The binder covers a largely hydrophobic surface of translation initiation factor IF-1 from a Candidatus Dojkabacteria bacterium, made up of several strands, their neighbouring loops and a helical stretch near the N-terminus.

Target sequence: MPDVKSANELKTESVTVEGEVIDILPGLEYMVRIDYNGIQHDVKCYVSGKMRTHYIQLTKGDQVRVEISLYDINQGRITYRLTKRAMSQPPRRPKK

The binder is a nanobody with this starting sequence: EVQLVESGGGLVQAGGSLRLSCVASGITLEGHNLAWYRQPPGNERDWVATILGELTLYADSVKGRFTVSRDNAKNTLYLQMNSLEPEDTATYYCWDREADIWGQGTLVTVSS

Predicted starting complex, target first:
């Protein structure tokens, strides 16, 4: 019997591509458009925990690196902002 | 009954070409997220290629050598494999995400 990956194991595999944020969605999600071999594809993405802890904000037009799920290529995770600009500061505590 | 059946595997010399087929019955492949995977002897299954609509994605190890395609009229997924290398030796499987099914596999052996 061939050793075939289960659906759960497939959910952890991804392919890394680059794309552009085209929309900001509720719940800290983003629509990212990739262009692969001349074909545009829109991927709904959440941001990586690393980006959240570094307060990296995304806006429409930002170039990003995305890990697209091999289980569902309509879903992905943004891991890096390629557009160069300063990171957002953490929320400041109120002064006295 | 839903099935995927691969064919087209065989023995080929390095530098050669093969075309694999994956024929579906009981489901329609058009619009589905479809993929080829391969399992080298004694190793884990590796992703090879994915097609959804016109979008195709490839593992780095096969880019430029392999082409995935789909013929909707024949309800068949293809993998054209060119410039084959001994490292391409594996059992090749097709997968349909929406049905969450795999074919039985077809063996490709690339000799040096």
């Amino acid at each position: 019997m061939p050793d075939v990956k289960s659906a759960n194991e497939l959910k952890t595999e991804s392919v890394t591509v680059e794309g552009e944020v085209i929309d900001i969605l509720p719940g800290l999600e983003y629509m990212v458009r990739i262009d692969y071999n001349g074909i545009q594809h829109d991927v709904k993405c959440y941001v990586s925990g690393k980006m959240r802890t570094h307060y990296i904000q995304l806006t429409k037009g930002d170039q990003v690196r995305v890990e697209i799920s091999l289980y569902d290529i309509n879903q992905g995770r943004i891991t890096y902002r390629l557009t160069k600009r300063a990171m957002s500061q953490p929320p400041r505590r109120p002064k006295k | 009954e839903v099935q995927l059946v691969e064919s087209g595997g065989g023995l080929v010399q390095a530098g050669g070409s093969l075309r694999l087929s994956c024929v579906a019955s009981g489901i329609t492949l058009e619009g589905h997220n479809l993929a080829w995977y391969r399992q080298p002897p004694g190793n884990e299954r590796d992703w090879v290629a994915t097609i959804l609509g016109e979008l195709t994605l490839y593992a780095d190890s096969v880019k430029g050598r392999f082409t995935v395609s789909r013929d909707n009229a024949k309800n068949t997924l293809y993998l054209q494999m060119n410039s084959l290398e001994p490292e391409d030796t594996a059992t090749y499987y097709c997968w349909d995400r929406e049905a969450d099914i795999w074919g039985q596999g077809t063996l490709v052996t690339v000799s040096s």

Numbering is sequential along each chain and follows no antibody scheme. All structures and effects are computed, and none has been confirmed by experiment. Each design is compared with the template, the best sequence so far.

## Design 1: L55M

Problem: Binder Leu55, in CDR2, rests against target His41. Would L55M change predicted binding?

Solution: Yes, it becomes much weaker. The variant cannot be placed reliably, so contacts offer no explanation.

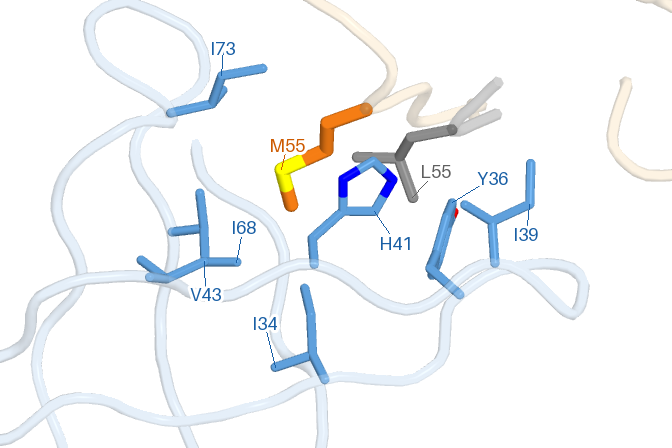
L55M near target Tyr36, Ile39 and His41, with the old side chain gray, the new one orange and target residues blue. Each close-up shows one of several predicted models, with close polar atoms joined by dashes; the discussion ignores those that don't recur across predictions.

## Design 2: W95I

Problem: Binder Trp95, in CDR3, touches target Leu10 and Tyr71. Is W95I predicted to bind more strongly or more weakly?

Solution: More weakly. The pose is uncertain, but isoleucine may be too small to replace the broad indole ring.

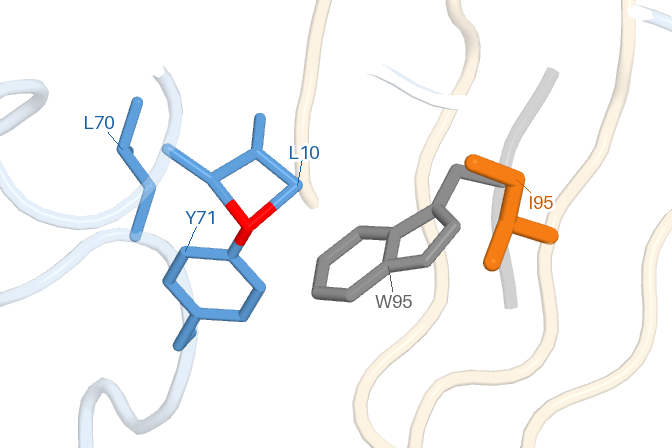
W95I beside target Leu10, Leu70 and Tyr71.

## Design 3: L55I

Problem: Binder Leu55 contacts target His41. Does L55I gain or lose predicted affinity?

Solution: It loses a great deal. No dependable pose emerges, but since these side chains are isomers, shape probably matters here.

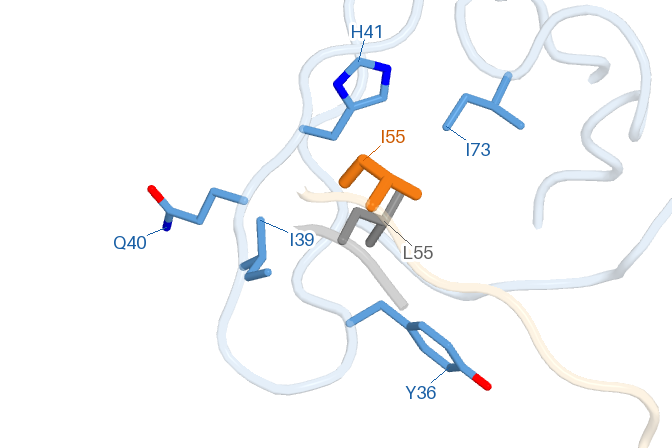
L55I near target Tyr36, Ile39 and His41.

## Design 4: Y58W

Problem: Binder Tyr58, in CDR2, grazes target Tyr36 and Asn37. If Y58W is made, is the modelled binder stronger or weaker?

Solution: Weaker. Its placement is unresolved, and the faint original contacts do not explain the loss.

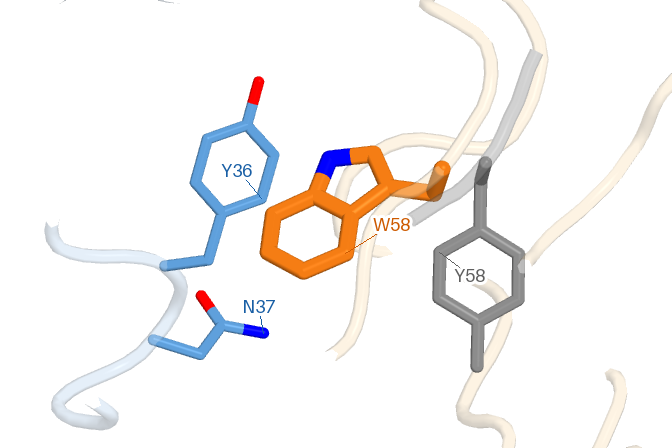
Y58W beside target Tyr36 and Asn37.

## Design 5: L57N

Problem: Binder Leu57, in CDR2, lies against target Tyr36. Is L57N expected to hurt the interaction?

Solution: Yes, badly. The pose is unreliable, though a polar amide plausibly suits this hydrophobic patch poorly.

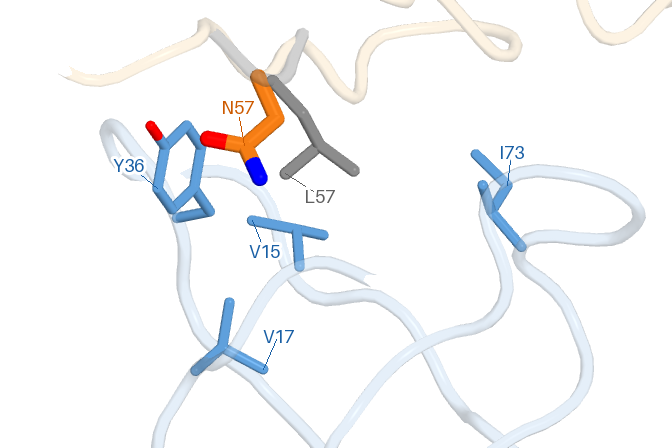
L57N laid onto the template's pose, near target Val15, Val17, Tyr36 and Ile73.

## Design 6: L52F+L55Y+T56S

Problem: In the binder's CDR2, Leu52 meets target Ile73, Leu55 meets target His41, and Thr56 skims target Tyr36 and Asn37. Would L52F+L55Y+T56S alter predicted binding?

Solution: Yes, it becomes far weaker. There is no trustworthy pose, and no single substitution can be blamed.

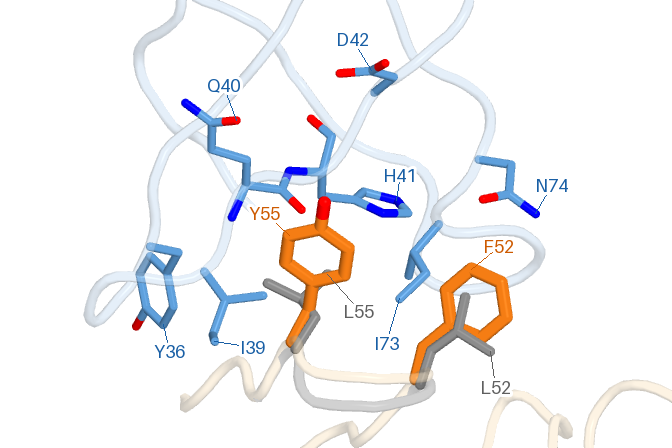
L52F+L55Y laid onto the template's pose, near target Tyr36, His41 and Ile73.

## Design 7: E54Y

Problem: Binder Glu54, in CDR2, leans on target Ile39. Is E54Y a stronger or weaker binder in the prediction?

Solution: Much weaker. With the geometry uncertain, the lost charge and the added bulk are both possible causes.

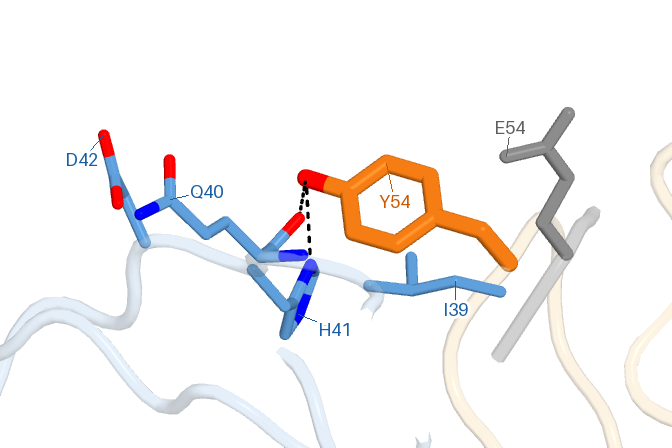
E54Y beside target Ile39, Gln40, His41 and Asp42.

## Design 8: N33M

Problem: Binder Asn33, in CDR1, only brushes the target loop from Leu70 to Ile73. Does N33M gain or lose computed affinity?

Solution: It gains affinity and replaces the starting sequence as the template. Met33 packs against target Tyr71, Asp72 and Ile73, probably because its longer, flexible chain spans a gap that asparagine leaves open.

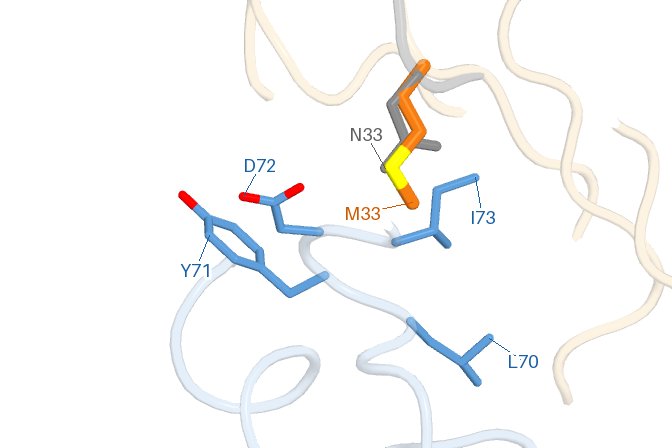
N33M beside target Leu70, Tyr71, Asp72 and Ile73.

## Design 9: L57F

Problem: Binder Leu57 now touches target Tyr36 and Ile73. If L57F is made, is predicted binding stronger or weaker?

Solution: Far weaker. Phe57 reaches target Val15, Val17, Ile34, Ile68 and Ile73 but leaves Tyr36. Binder Met33 adds target Leu70, while binder Thr50 loses target Ile73 and binder Arg45 loses its contact with target Val4 and hydrogen bond to Lys5. The ring may fit only by disturbing the wider interface.

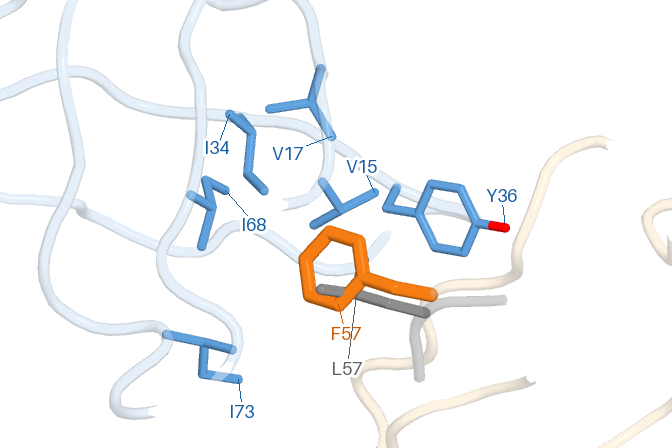
L57F among target Val15, Val17, Ile34, Tyr36, Ile68 and Ile73.

## Design 10: M33I

Problem: Binder Met33 lies along target Tyr71, Asp72 and Ile73. Is M33I predicted to hurt the interaction?

Solution: Yes. Ile33 keeps target Asp72 and Ile73 but loses Tyr71, suggesting that reach matters more here than hydrophobicity.

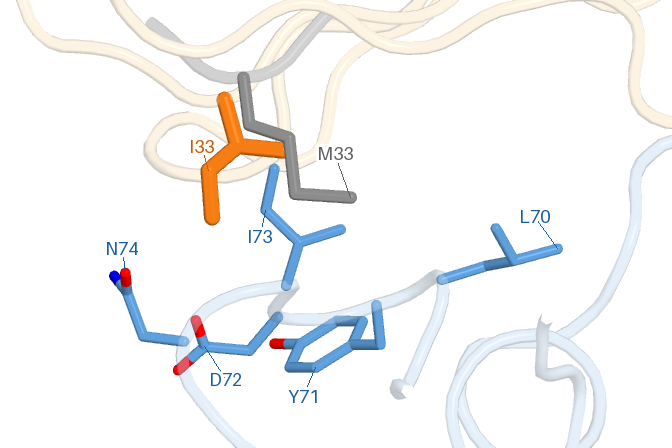
M33I beside the target loop from Leu70 to Asn74.

## Design 11: L55F

Problem: Binder Leu55 sits against target Tyr36 and His41. Would L55F make a difference to modelled binding?

Solution: Yes, it strengthens it, and L55F joins the template. Phe55 contacts target Ile34, Tyr36, Ile39, His41 and Ile73, and binder Leu57 gains target Ile68. A flat, nonpolar ring seems to fill this hollow better than leucine, methionine or isoleucine.

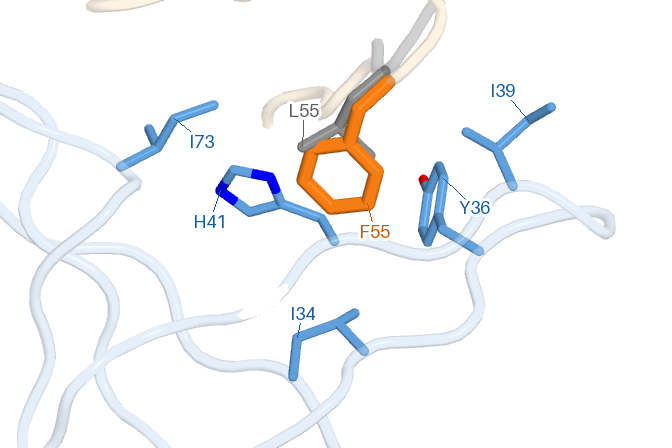
L55F among target Ile34, Tyr36, Ile39, His41 and Ile73.

## Design 12: W95I

Problem: With Met33 and Phe55 in the template, binder Trp95 still bridges target Leu10 and Tyr71. Is W95I now predicted to be stronger or weaker?

Solution: Much weaker. Ile95 makes no lasting contact and the binder shifts, separating its Met33 from target Tyr71 and its Arg45 from target Lys5. The tryptophan probably helps hold the whole binder in position.

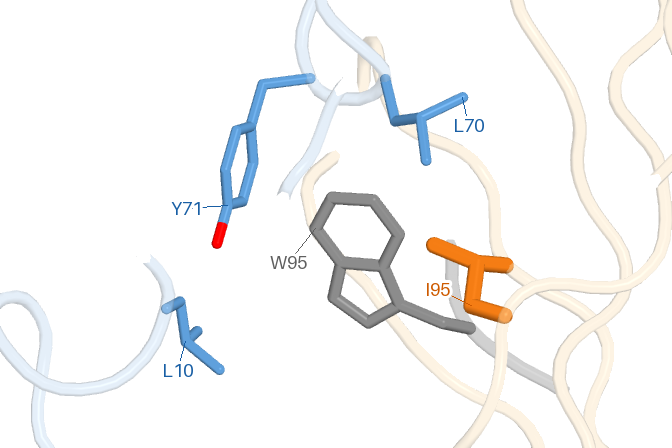
W95I near target Leu10, Leu70 and Tyr71.

## Design 13: E30S+M33Q+R97K

Problem: Binder Glu30, in CDR1, has no steady contact, and Met33 touches target Tyr71 through Ile73. Binder Arg97, in CDR3, hydrogen-bonds to the backbone of target Tyr71 and forms a salt bridge with Asp72. Does E30S+M33Q+R97K gain or lose predicted affinity?

Solution: It gains affinity, and all three substitutions enter the template. Gln33 hydrogen-bonds to the backbone of target Leu70, Tyr71 and Ile73. Lys97 rests on target Tyr71 and Asp72 without arginine's polar bonds, and Ser30 has no stable partner. Glutamine may help by combining methionine's reach with an amide, but its effect is not isolated.

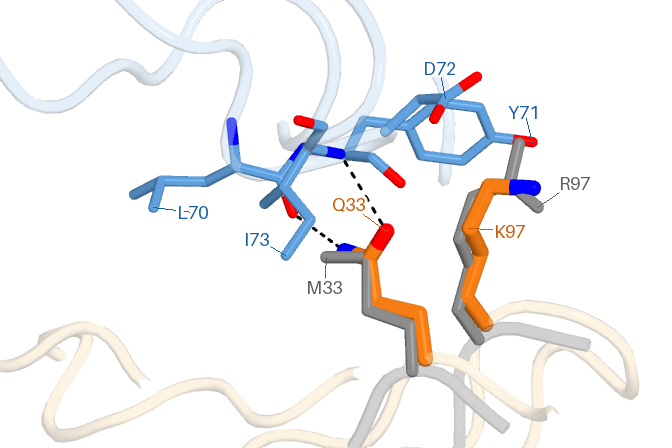
M33Q+R97K beside target Leu70, Tyr71, Asp72 and Ile73.

## Design 14: T56I

Problem: Binder Thr56 lightly touches target Tyr36 and Asn37. If T56I is made, is the modelled binder stronger or weaker?

Solution: Neither, and the template stays. Ile56 only skims target Tyr36, consistent with a peripheral position. New contacts elsewhere, including a salt bridge from binder Arg45 to target Glu13, bring no net benefit.

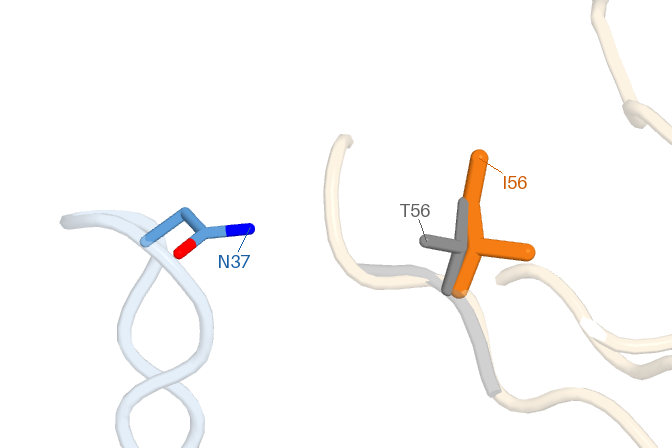
T56I beside target Asn37.

## Design 15: L52N

Problem: Binder Leu52 presses on target Ile73. Is L52N expected to hurt the interaction?

Solution: Yes. Asn52 still touches target Ile73, so the contacts alone do not explain it. An amide is probably a poorer partner for that nonpolar side chain.

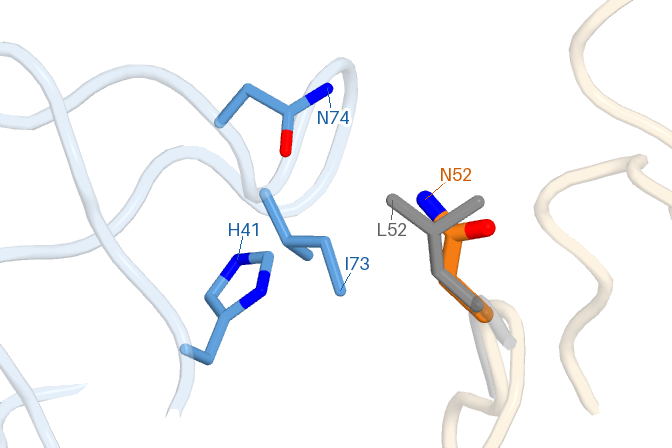
L52N near target His41, Ile73 and Asn74.

## Design 16: Y58N

Problem: Binder Tyr58 makes glancing contact with target Tyr36 and Asn37. Would Y58N change predicted binding?

Solution: No, essentially not, and it is not kept. Asn58 hydrogen-bonds through its backbone to target Tyr36. The ring appears dispensable, although the larger tryptophan is unfavorable in Design 4.

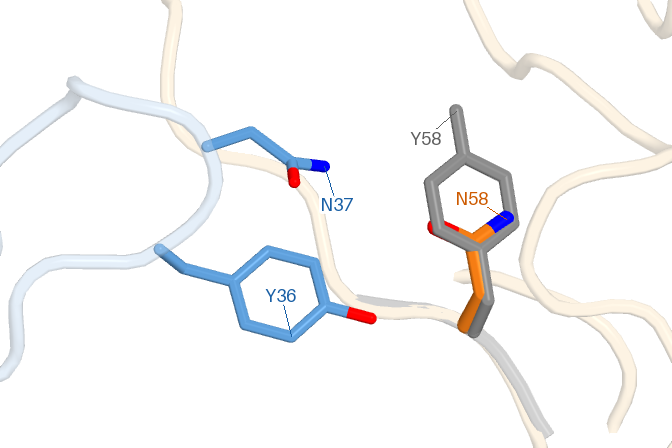
Y58N beside target Tyr36 and Asn37.

## Design 17: L52S+E54F+K97L

Problem: Binder Leu52 contacts target Ile73, binder Glu54 contacts target Ile39, and binder Lys97 contacts target Tyr71 and Asp72. Does L52S+E54F+K97L gain or lose computed affinity?

Solution: It loses heavily. Ser52 keeps target Ile73, but Phe54 scarcely reaches target Ile39 and Leu97 loses target Asp72. Binder Gln33 gains a hydrogen bond to target Asp72 while losing those to the Leu70 and Tyr71 backbone, along with its packing against Ile73. This looser hold may outweigh a new salt bridge from binder Asp46 to target Lys11, though the substitutions' effects cannot be separated.

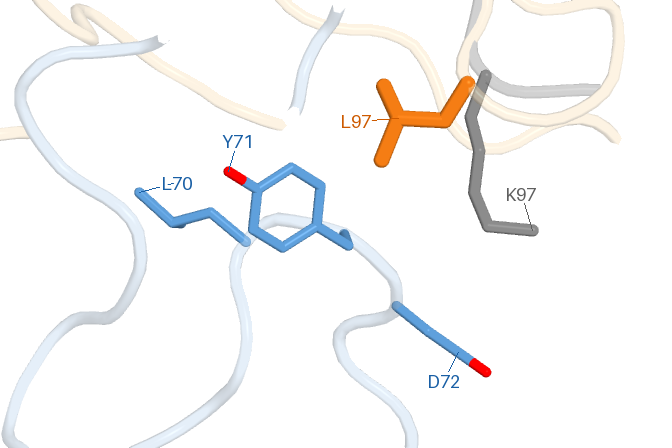
K97L near target Leu70, Tyr71 and Asp72.

## Design 18: T56S

Problem: Binder Thr56 sits at the fringe of target Tyr36 and Asn37. Is T56S predicted to be stronger or weaker than the template?

Solution: Neither, it is about on par and is not adopted. Ser56 grazes target Tyr36, and binder Trp102 loses target Leu10 at no evident cost.

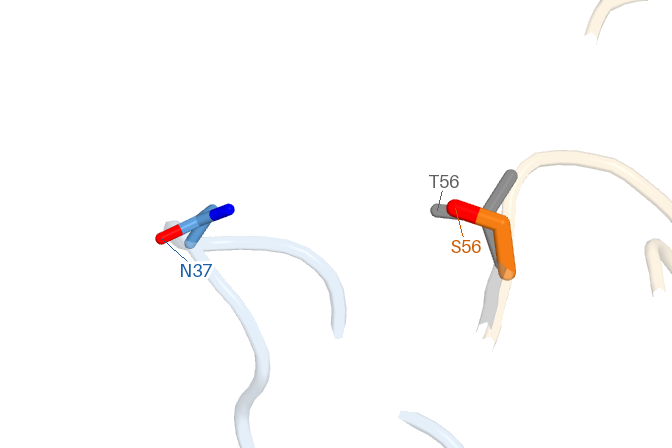
T56S beside target Asn37.

## What the target wants

The best overall is Design 13, which carries E30S+N33Q+L55F+R97K relative to the start. It has a confidently modelled interface and far stronger predicted binding than the starting nanobody.

Final sequence: EVQLVESGGGLVQAGGSLRLSCVASGITLSGHQLAWYRQPPGNERDWVATILGEFTLYADSVKGRFTVSRDNAKNTLYLQMNSLEPEDTATYYCWDKEADIWGQGTLVTVSS

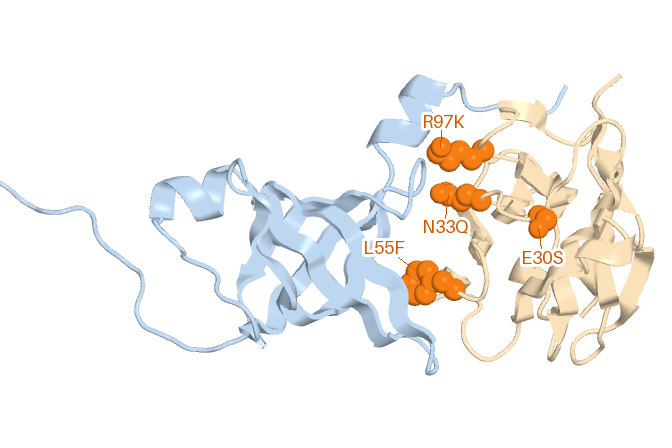
The final complex, with the target pale blue, the binder pale orange and side chains that differ from the start as orange spheres.

Over the target's strands, the predictions favor hydrophobic CDR2 side chains of particular shapes: binder Phe55 amid target Ile34, Tyr36, Ile39 and His41, and binder Leu57 against target Tyr36 and Ile68. Nearby, they favor keeping binder Leu52 on target Ile73 and binder Glu54 on target Ile39.

At the target's Leu70 to Ile73 loop, they favor a long side chain at binder position 33, either methionine or glutamine, the latter tested only alongside Ser30 and Lys97. Binder Trp95 links that loop to target Leu10. The binder's framework completes the modelled interface, with its Trp47 on target Val15 and Leu70, and its Tyr37, Gln39, Arg45, Tyr93 and Trp102 along the target's N-terminal stretch.

In the binder, the predictions disfavor methionine or isoleucine at 55, isoleucine at 95 or in place of Met33, asparagine at 52 or 57, and the bulkier Tyr54, Phe57 and Trp58. Position 56 tolerates isoleucine or serine, and 58 tolerates asparagine, without gain. Added contacts appear to help most when they fill a gap and leave the rest of the interface in place.